The target was an archaeal photolyase/cryptochrome alpha/beta domain-containing protein.

Target sequence: MQLHWHRRTLQPSPNPALSTAFTAAKQEDSRLVSVFVLDDAILSRADGLGVAFMLGSLRELRDWYRGHGGDLVIQHGDPTDVVGRIARSIGADRVVWNEDHSQLARGRDRAVQRALTRTGVAYTSVSNEPPTEVNSSTTLPSNPEAYLANPHDLGIETGAVPQLSDLGEDEYDSAPLTAGTESARKRLRALSNGTTYRRCDDTG

Starting minibinder sequence: MKKKSLSELFETKKEFKEKKRKALKVLEKYEEKYGKHKNSKEVKRAYSSIMIGEQMLDANIEATDEEIENILYVFEKIIEKYQ

In silico complex, binder last:
């Protein structure tokens, strides 16, 4: 059994860690479960714009897992506790995630690594650098359903993707930035592909 | 608008990644020096901009040159303001 930990990469492809987990599941004749942790230390950094974008990505990602016979486990808490607990509950041979180079992410990685080591669970952190060549190291199997476990069948609560209001955020605050950043903020909003905010409002 | 070659696209993504990383580092240093975001809406919006940019980059979302330049401009302004 593989446990794949979604960090900031919230899509099935390209996703080096998820591709690695599928490859391992195939090679070991096993399955994988994916988890995302709603971590207040990260959520409190962003405003409602960033949190809404993340929640929309999570809904799309969960729909993909469910469309292939699996699910996305979403739990609120400390990644050290949540990842470790789920890995033990499913009998995971390893936990796989994409590297992140931020200061906060490095601290979380070390804490999770120590917890997994104490319980004898292996782990692999995968480079999240884009390939410089056309390389299929992030390809998914043609039949993902053959390698996805359903967390419900394993007795794992899958949780809900919260609404923005559940996290104490208002939709958007139009308070101005400094003059030097306001134009850039408007441009960044305009870069939303049509999938992010419509999906946060579109619960169908 | 002219479509970019595969080589030009990789170089643009490389620049995007480096400026995003620098902007995030500058914000983290700013927080370390002055404390976490109490009621600073500007700092939270800057983190949201980085987080959105990260997800777009990681998802390999097709974007126009203008969209990429807009995000790069945001990262540069974050670096200037919080450096």
């Amino acid at each position: 059994m593989q446990l794949h930990w979604h960090r900031r990469t919230l899509q099935p492809s390209p996703n080096p860690a998820l591709s690695t987990a599928f490859t391992a599941a195939k090679q070991e004749d096993s399955r994988l479960v994916s988890v995302f942790v709603l971590d207040d230390a990260i959520l409190s950094r962003a405003d409602g714009l960033g949190v809404a974008f993340m929640l929309g990505s999570l809904r799309e990602l969960r729909d993909w897992y469910r469309g292939h016979g699996g699910d996305l486990v979403i739990q609120h808490g400390d990644p050290t506790d949540v990842v470790g607990r789920i890995a033990r509950s499913i009998g995971a041979d390893r936990v796989v995630w994409n590297e992140d180079h931020s200061q906060l992410a490095r601290g979380r990685d070390r804490a999770v690594q120590r917890a997994l080591t104490r319980t004898g669970v292996a782990y692999t952190s995968v480079s999240n650098e884009p390939p410089t060549e056309v390389n299929s190291s992030t390809t998914l199997p043609s039949n993902p359903e053959a390698y996805l476990a359903n967390p419900h069948d394993l007795g794992i609560e899958t949780g809900a993707v919260p609404q923005l209001s559940d996290l104490g955020e208002d939709e958007y605050d139009s308070a101005p930035l400094t003059a030097g950043t306001e134009s850039a903020r408007k441009r960044l909003r305009a870069l939303s592909n049509g999938t992010t905010y419509r999906r946060c409002d579109d619960t169908g | 608008m002219k479509k970019k070659s595969l080589s030009e696209l990789f170089e643009t993504k490389k620049e995007f990644k480096e400026k995003k990383r620098k902007a995030l580092k500058v914000l983290e240093k700013y927080e370390e020096k002055y404390g976490k975001h109490k009621n600073s809406k500007e700092v939270k919006r800057a983190y949201s901009s980085i987080m959105i940019g990260e997800q777009m980059l990681d998802a390999n979302i097709e974007a126009t040159d203008e969209e990429i330049e807009n995000i790069l401009y945001v990262f540069e302004k974050i670096i200037e303001k919080y450096q």

All structures and binding outcomes here were computed by a structure prediction model, and none was measured experimentally.

The first variant, K17Y/A63L, changed a helix 1 lysine that grazed target N128, E129 and P130, and a loop alanine with no lasting contact. Its predicted binding was judged better than the starting design's, so it became the parent sequence, the basis for further mutation. The binder shifted, Y17 lay against target E129 and P131, and L63 brushed target L188. An aromatic ring plausibly suited the proline surface, although neither mutation was tested alone.

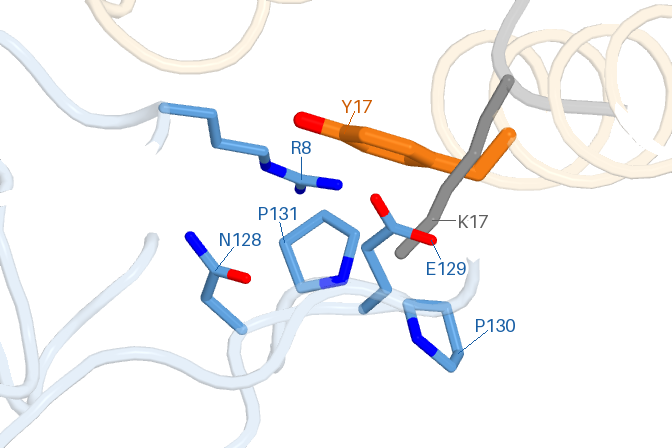
K17Y near target E129 and P131, with the old side chain gray, the new one orange and target residues blue. Each close-up shows one of several predicted models, with close polar atoms joined by dashes; the description keeps to bonds found in a majority of the models.

L6E/D58N altered a noncontacting helix 1 leucine and a helix 2 aspartate that formed a salt bridge with target R8. Predicted recognition of the target was poorer. E6 made no contact, and N58 kept a backbone hydrogen bond to target Q11 but lost the bridge. Removing the charge opposite the arginine was the likely cost.

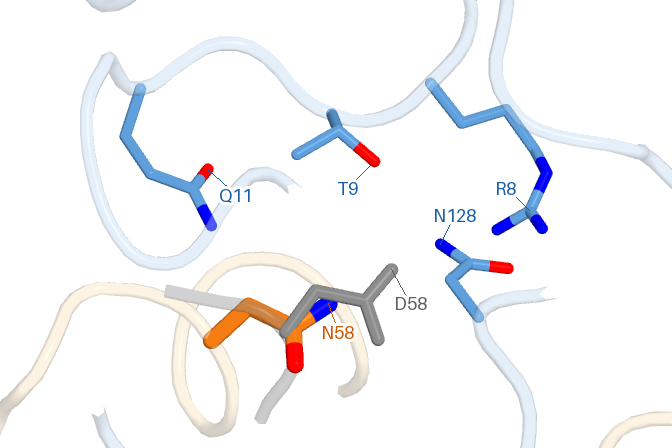
D58N beside target R8, T9 and Q11.

F10L/D58N/E62P combined that asparagine with changes to helix 1 F10, which rested on target P131 and T132, and to a noncontacting loop glutamate. With these present, the binder's hold was expected to loosen. The binder moved, L10 met target E133 instead, and the P62 backbone hydrogen-bonded to target R185. Losing the aromatic contact and the R8 bridge could both have mattered.

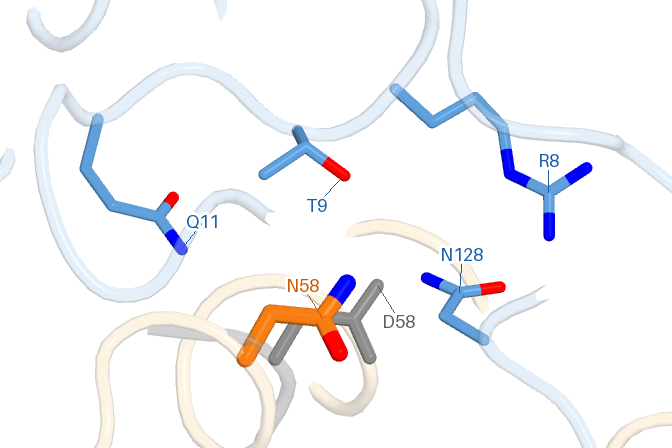
D58N with target R8, Q11 and N128.

Y34E/N70D replaced a helix 1 tyrosine outside the interface and a helix 3 asparagine that skimmed target S192 and R199. Against the parent sequence, modelled binding was worse. D70 still skimmed S192, while binder S48 lost its hydrogen bond to the target G50 backbone. The mutated residues' own contacts offered little explanation.

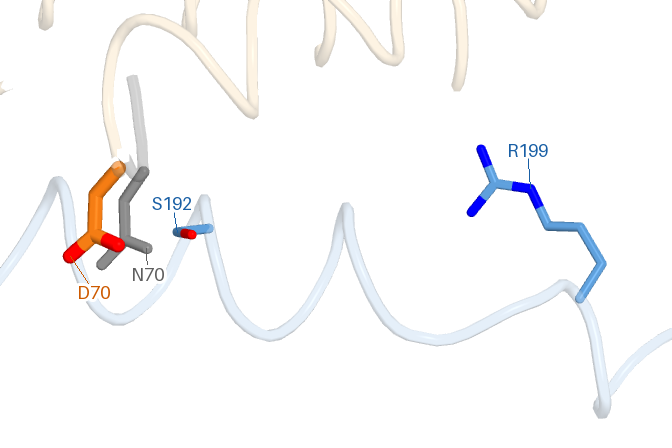
N70D near target S192 and R199.

Y17S/Y47K/Y73V removed a tyrosine from each helix. Y17 had contacted target E129 and P131, Y47 target R45, and Y73 target Y197 through R199. The variant was predicted to engage the target far less strongly, and no reliable complex emerged. The combined loss of broad aromatic surfaces was a likely cause.

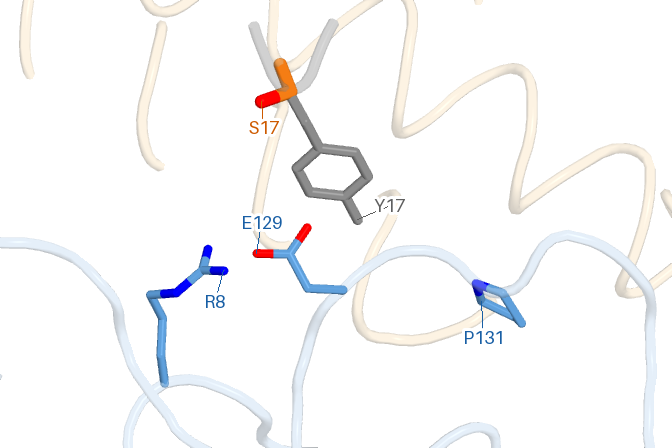
Y17S with target R8, E129 and P131.

L6E/E62P/N70D revisited two noncontacting positions and the lightly engaged N70. Its predicted binding was judged better, and it became the parent sequence. E6 remained free, P62 grazed target R187, and D70 grazed target L177. These faint contacts did not explain the gain, though proline may have stiffened the loop. Each mutation had appeared in a poorer variant, showing why a combination's result cannot be assigned to every member.

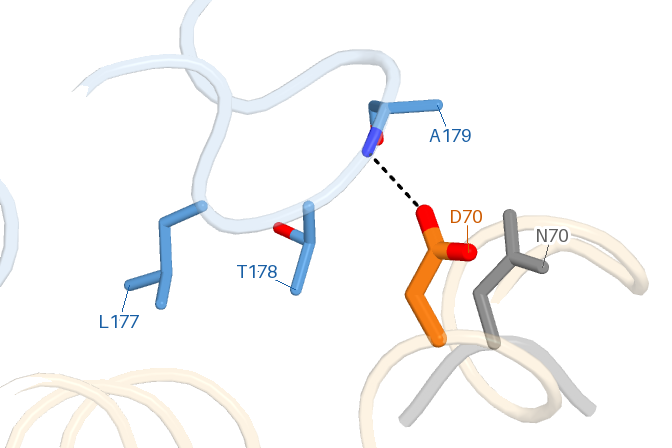
N70D near target L177, T178 and A179, with the old binder superimposed on the new pose.

A59Q/P62A enlarged a helix 2 alanine lying against target Q11 and replaced the proline near target R187. Predicted recognition was far poorer. Q59 still met Q11, and the A62 backbone bonded to target R185, but hydrogen bonds from binder S48, Q55 and D58 to target G50, S57 and T9, respectively, disappeared. A bulkier side chain or a looser loop may have unseated helix 2.

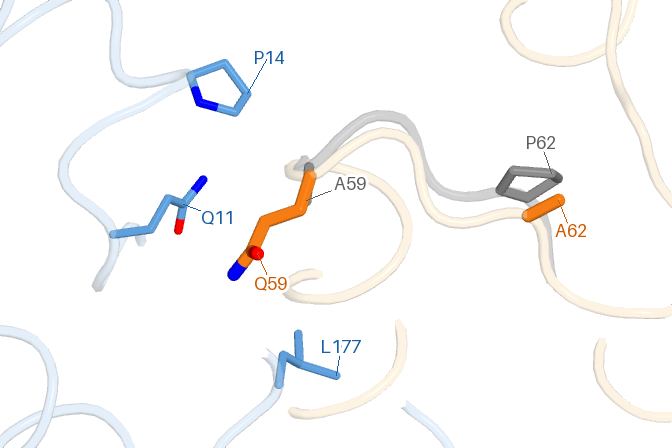
A59Q/P62A near target Q11, P14 and L177, with the old binder superimposed on the new pose.

H37K/N39P/D58N changed a free loop histidine, a loop asparagine that brushed target R45, and the aspartate paired with target R8. The binder's hold was expected to loosen greatly. K37 made no contact, P39 brushed target S44, and N58 kept its hydrogen bonds but not the salt bridge. This again suggested a need for the charge, although the loop mutations may have added to the loss.

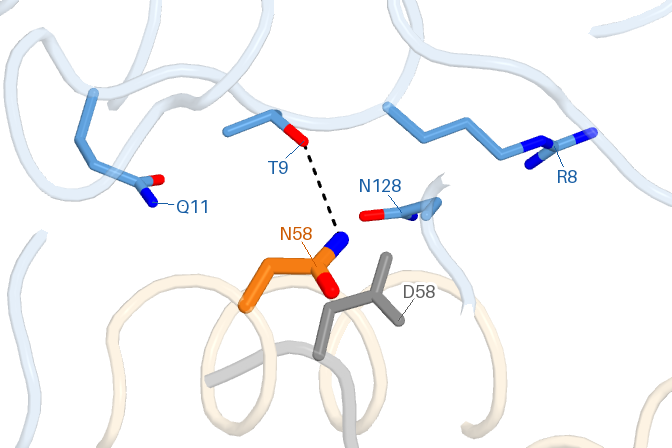
D58N among target R8, T9, Q11 and N128.

E28V/D58E lengthened that aspartate and replaced a helix 1 glutamate hydrogen-bonded to the backbone of target Q103 and L104. Modelled binding was worse than the parent's. E58 kept the R8 bridge and also reached target N128, whereas V28 only leaned on L104. Valine's inability to make the side-chain hydrogen bonds was a plausible cause, though the longer acid may also have fitted poorly.

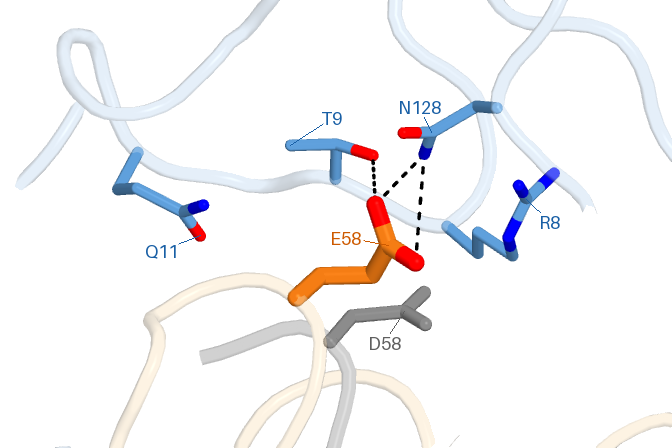
D58E beside target R8, T9, Q11 and N128.

K20H/E54Q/I61V altered helix 1 K20 and helix 2 E54, which formed salt bridges with target E129 and R8, respectively, and loop I61, which nestled against target R187, L188 and L191. The variant was predicted to engage the target less strongly. Both bridges vanished, and V61 met target A184 instead. K20 and E54 had each also sat near like charges, but relieving that repulsion apparently did not repay the losses.

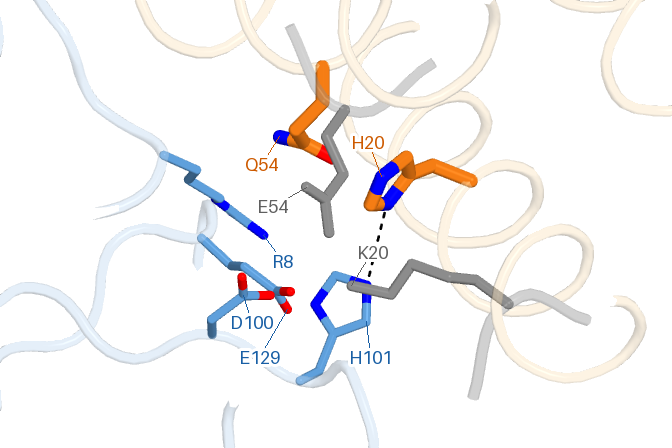
E54Q and K20H among target R8, D100, H101 and E129.

S48R/N60F/D70T replaced the helix 2 serine hydrogen-bonded to target D47 and G50, along with loop N60 and helix 3 D70, which grazed target P14 and L177, respectively. Predicted binding was judged far worse, and the model could not place the binder with confidence. Arginine probably did not fit where serine had approached the target backbone so closely.

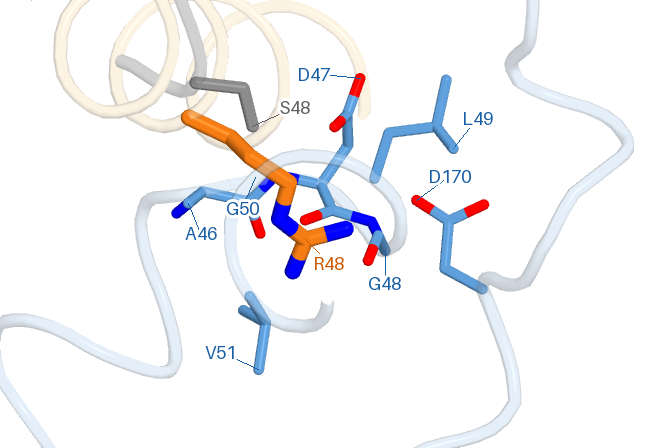
S48R near target D47, L49 and G50, with the variant superimposed on the earlier design's pose.

K36I/I52N/I61L changed a loop lysine hydrogen-bonded to target S44, a helix 2 isoleucine against target F53, and the isoleucine beside target L188. Predicted recognition was far poorer. I36 lay against target R45 without the S44 bond, N52 met target F53 and L191, and L61 moved to target T181. A polar amide was probably ill suited to the hydrophobic surface around F53.

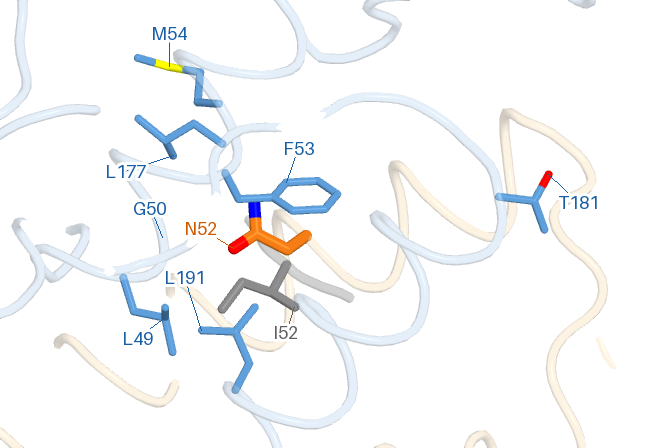
I52N among target L49, F53, M54 and L191.

R45E/M56E/A59W lay wholly in helix 2, where binder R45 paired with target D47, M56 contacted target F53 and A184, and A59 met target Q11. The hold was expected to loosen greatly. In a displaced pose, E45 lost the salt bridge, E56 left F53 for target G180 and L188, and W59 met target Q11 and A179. Facing an acid with an acid, charging a hydrophobic contact and adding bulk could each have hurt.

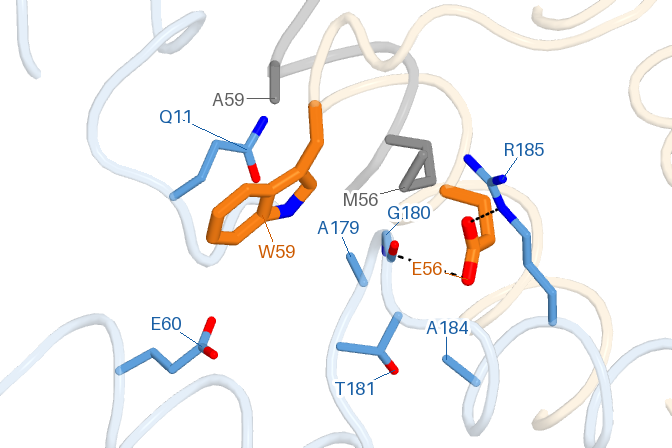
M56E/A59W near target Q11, G180 and A184, with the old binder superimposed on the new pose.

S5T/E28K/E31G altered noncontacting S5 and two helix 1 acids: E28, bonded to the target Q103 and L104 backbone, and E31, paired with target R45. Modelled binding was far worse than the parent's. K28 still touched Q103 but lost the hydrogen bonds, while T5 and G31 made no contact. The missing polar anchors probably mattered, and glycine may also have destabilized the helix.

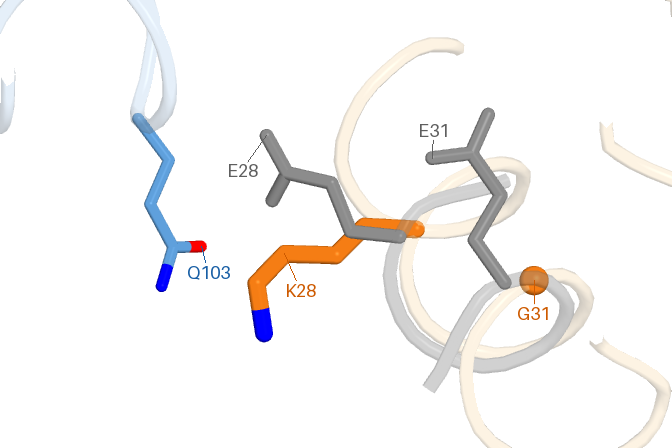
E28K/E31G with target Q103, the old binder superimposed on the new pose.

I52N/Q55N/A59I changed helix 2 residues facing target F53 and Q11, including Q55, which also touched target L10 and hydrogen-bonded to target S57. The variant was predicted to engage the target far less strongly, with no dependable binding geometry. As with the earlier mutations at 52 and 59, added polarity at the former and bulk at the latter may have disrupted the fit.

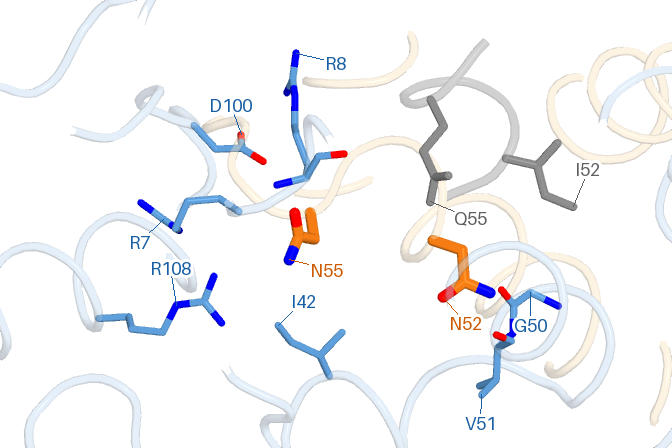
Q55N and I52N near target R8, G50 and V51, with the variant superimposed on the earlier design's pose.

R45I/Q55N removed the binder arginine paired with target D47 and shortened the glutamine bonded to target S57. Its predicted binding was judged worse. The binder repositioned, with I45 against target D47 and L191, and N55 bonded to the target R8 backbone. These contacts apparently did not replace the original salt bridge and hydrogen bond.

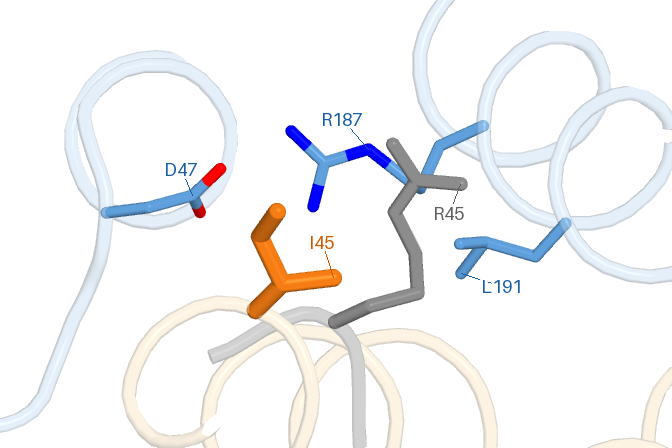
R45I near target D47, R187 and L191, with the old binder superimposed on the new pose.

The best design therefore carried L6E/K17Y/E62P/A63L/N70D. It was predicted to bind far better than the starting design, through a confidently modelled interface.

Final sequence: MKKKSESELFETKKEFYEKKRKALKVLEKYEEKYGKHKNSKEVKRAYSSIMIGEQMLDANIPLTDEEIEDILYVFEKIIEKYQ

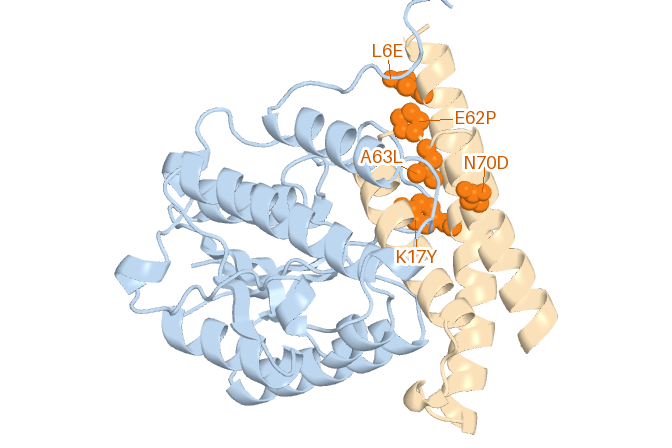
The final complex, with the target pale blue, the binder pale orange and side chains differing from the start as orange spheres.

The predictions favored an interface centered on binder helix 2, although combined mutations left individual contributions uncertain. Its preferred residues were acidic E54 and D58 at target R8, basic R45 at target D47, hydrophobic I52 and M56 at target F53, and Q55 reaching target S57. Small residues suited positions 48 and 59, and the hydrogen bond from S48 to the target G50 backbone was lost in most poorer variants.

Elsewhere, the predictions favored aromatic F10 and Y17 against target P131, K20 opposite target E129, E28 at the target Q103 backbone, E31 opposite target R45, and I61 against target L188 and L191, followed by P62. They disfavored neutralizing or reversing the paired charges, stripping away the interface aromatics, placing polar groups at 52 or 56, and enlarging 48 or 59.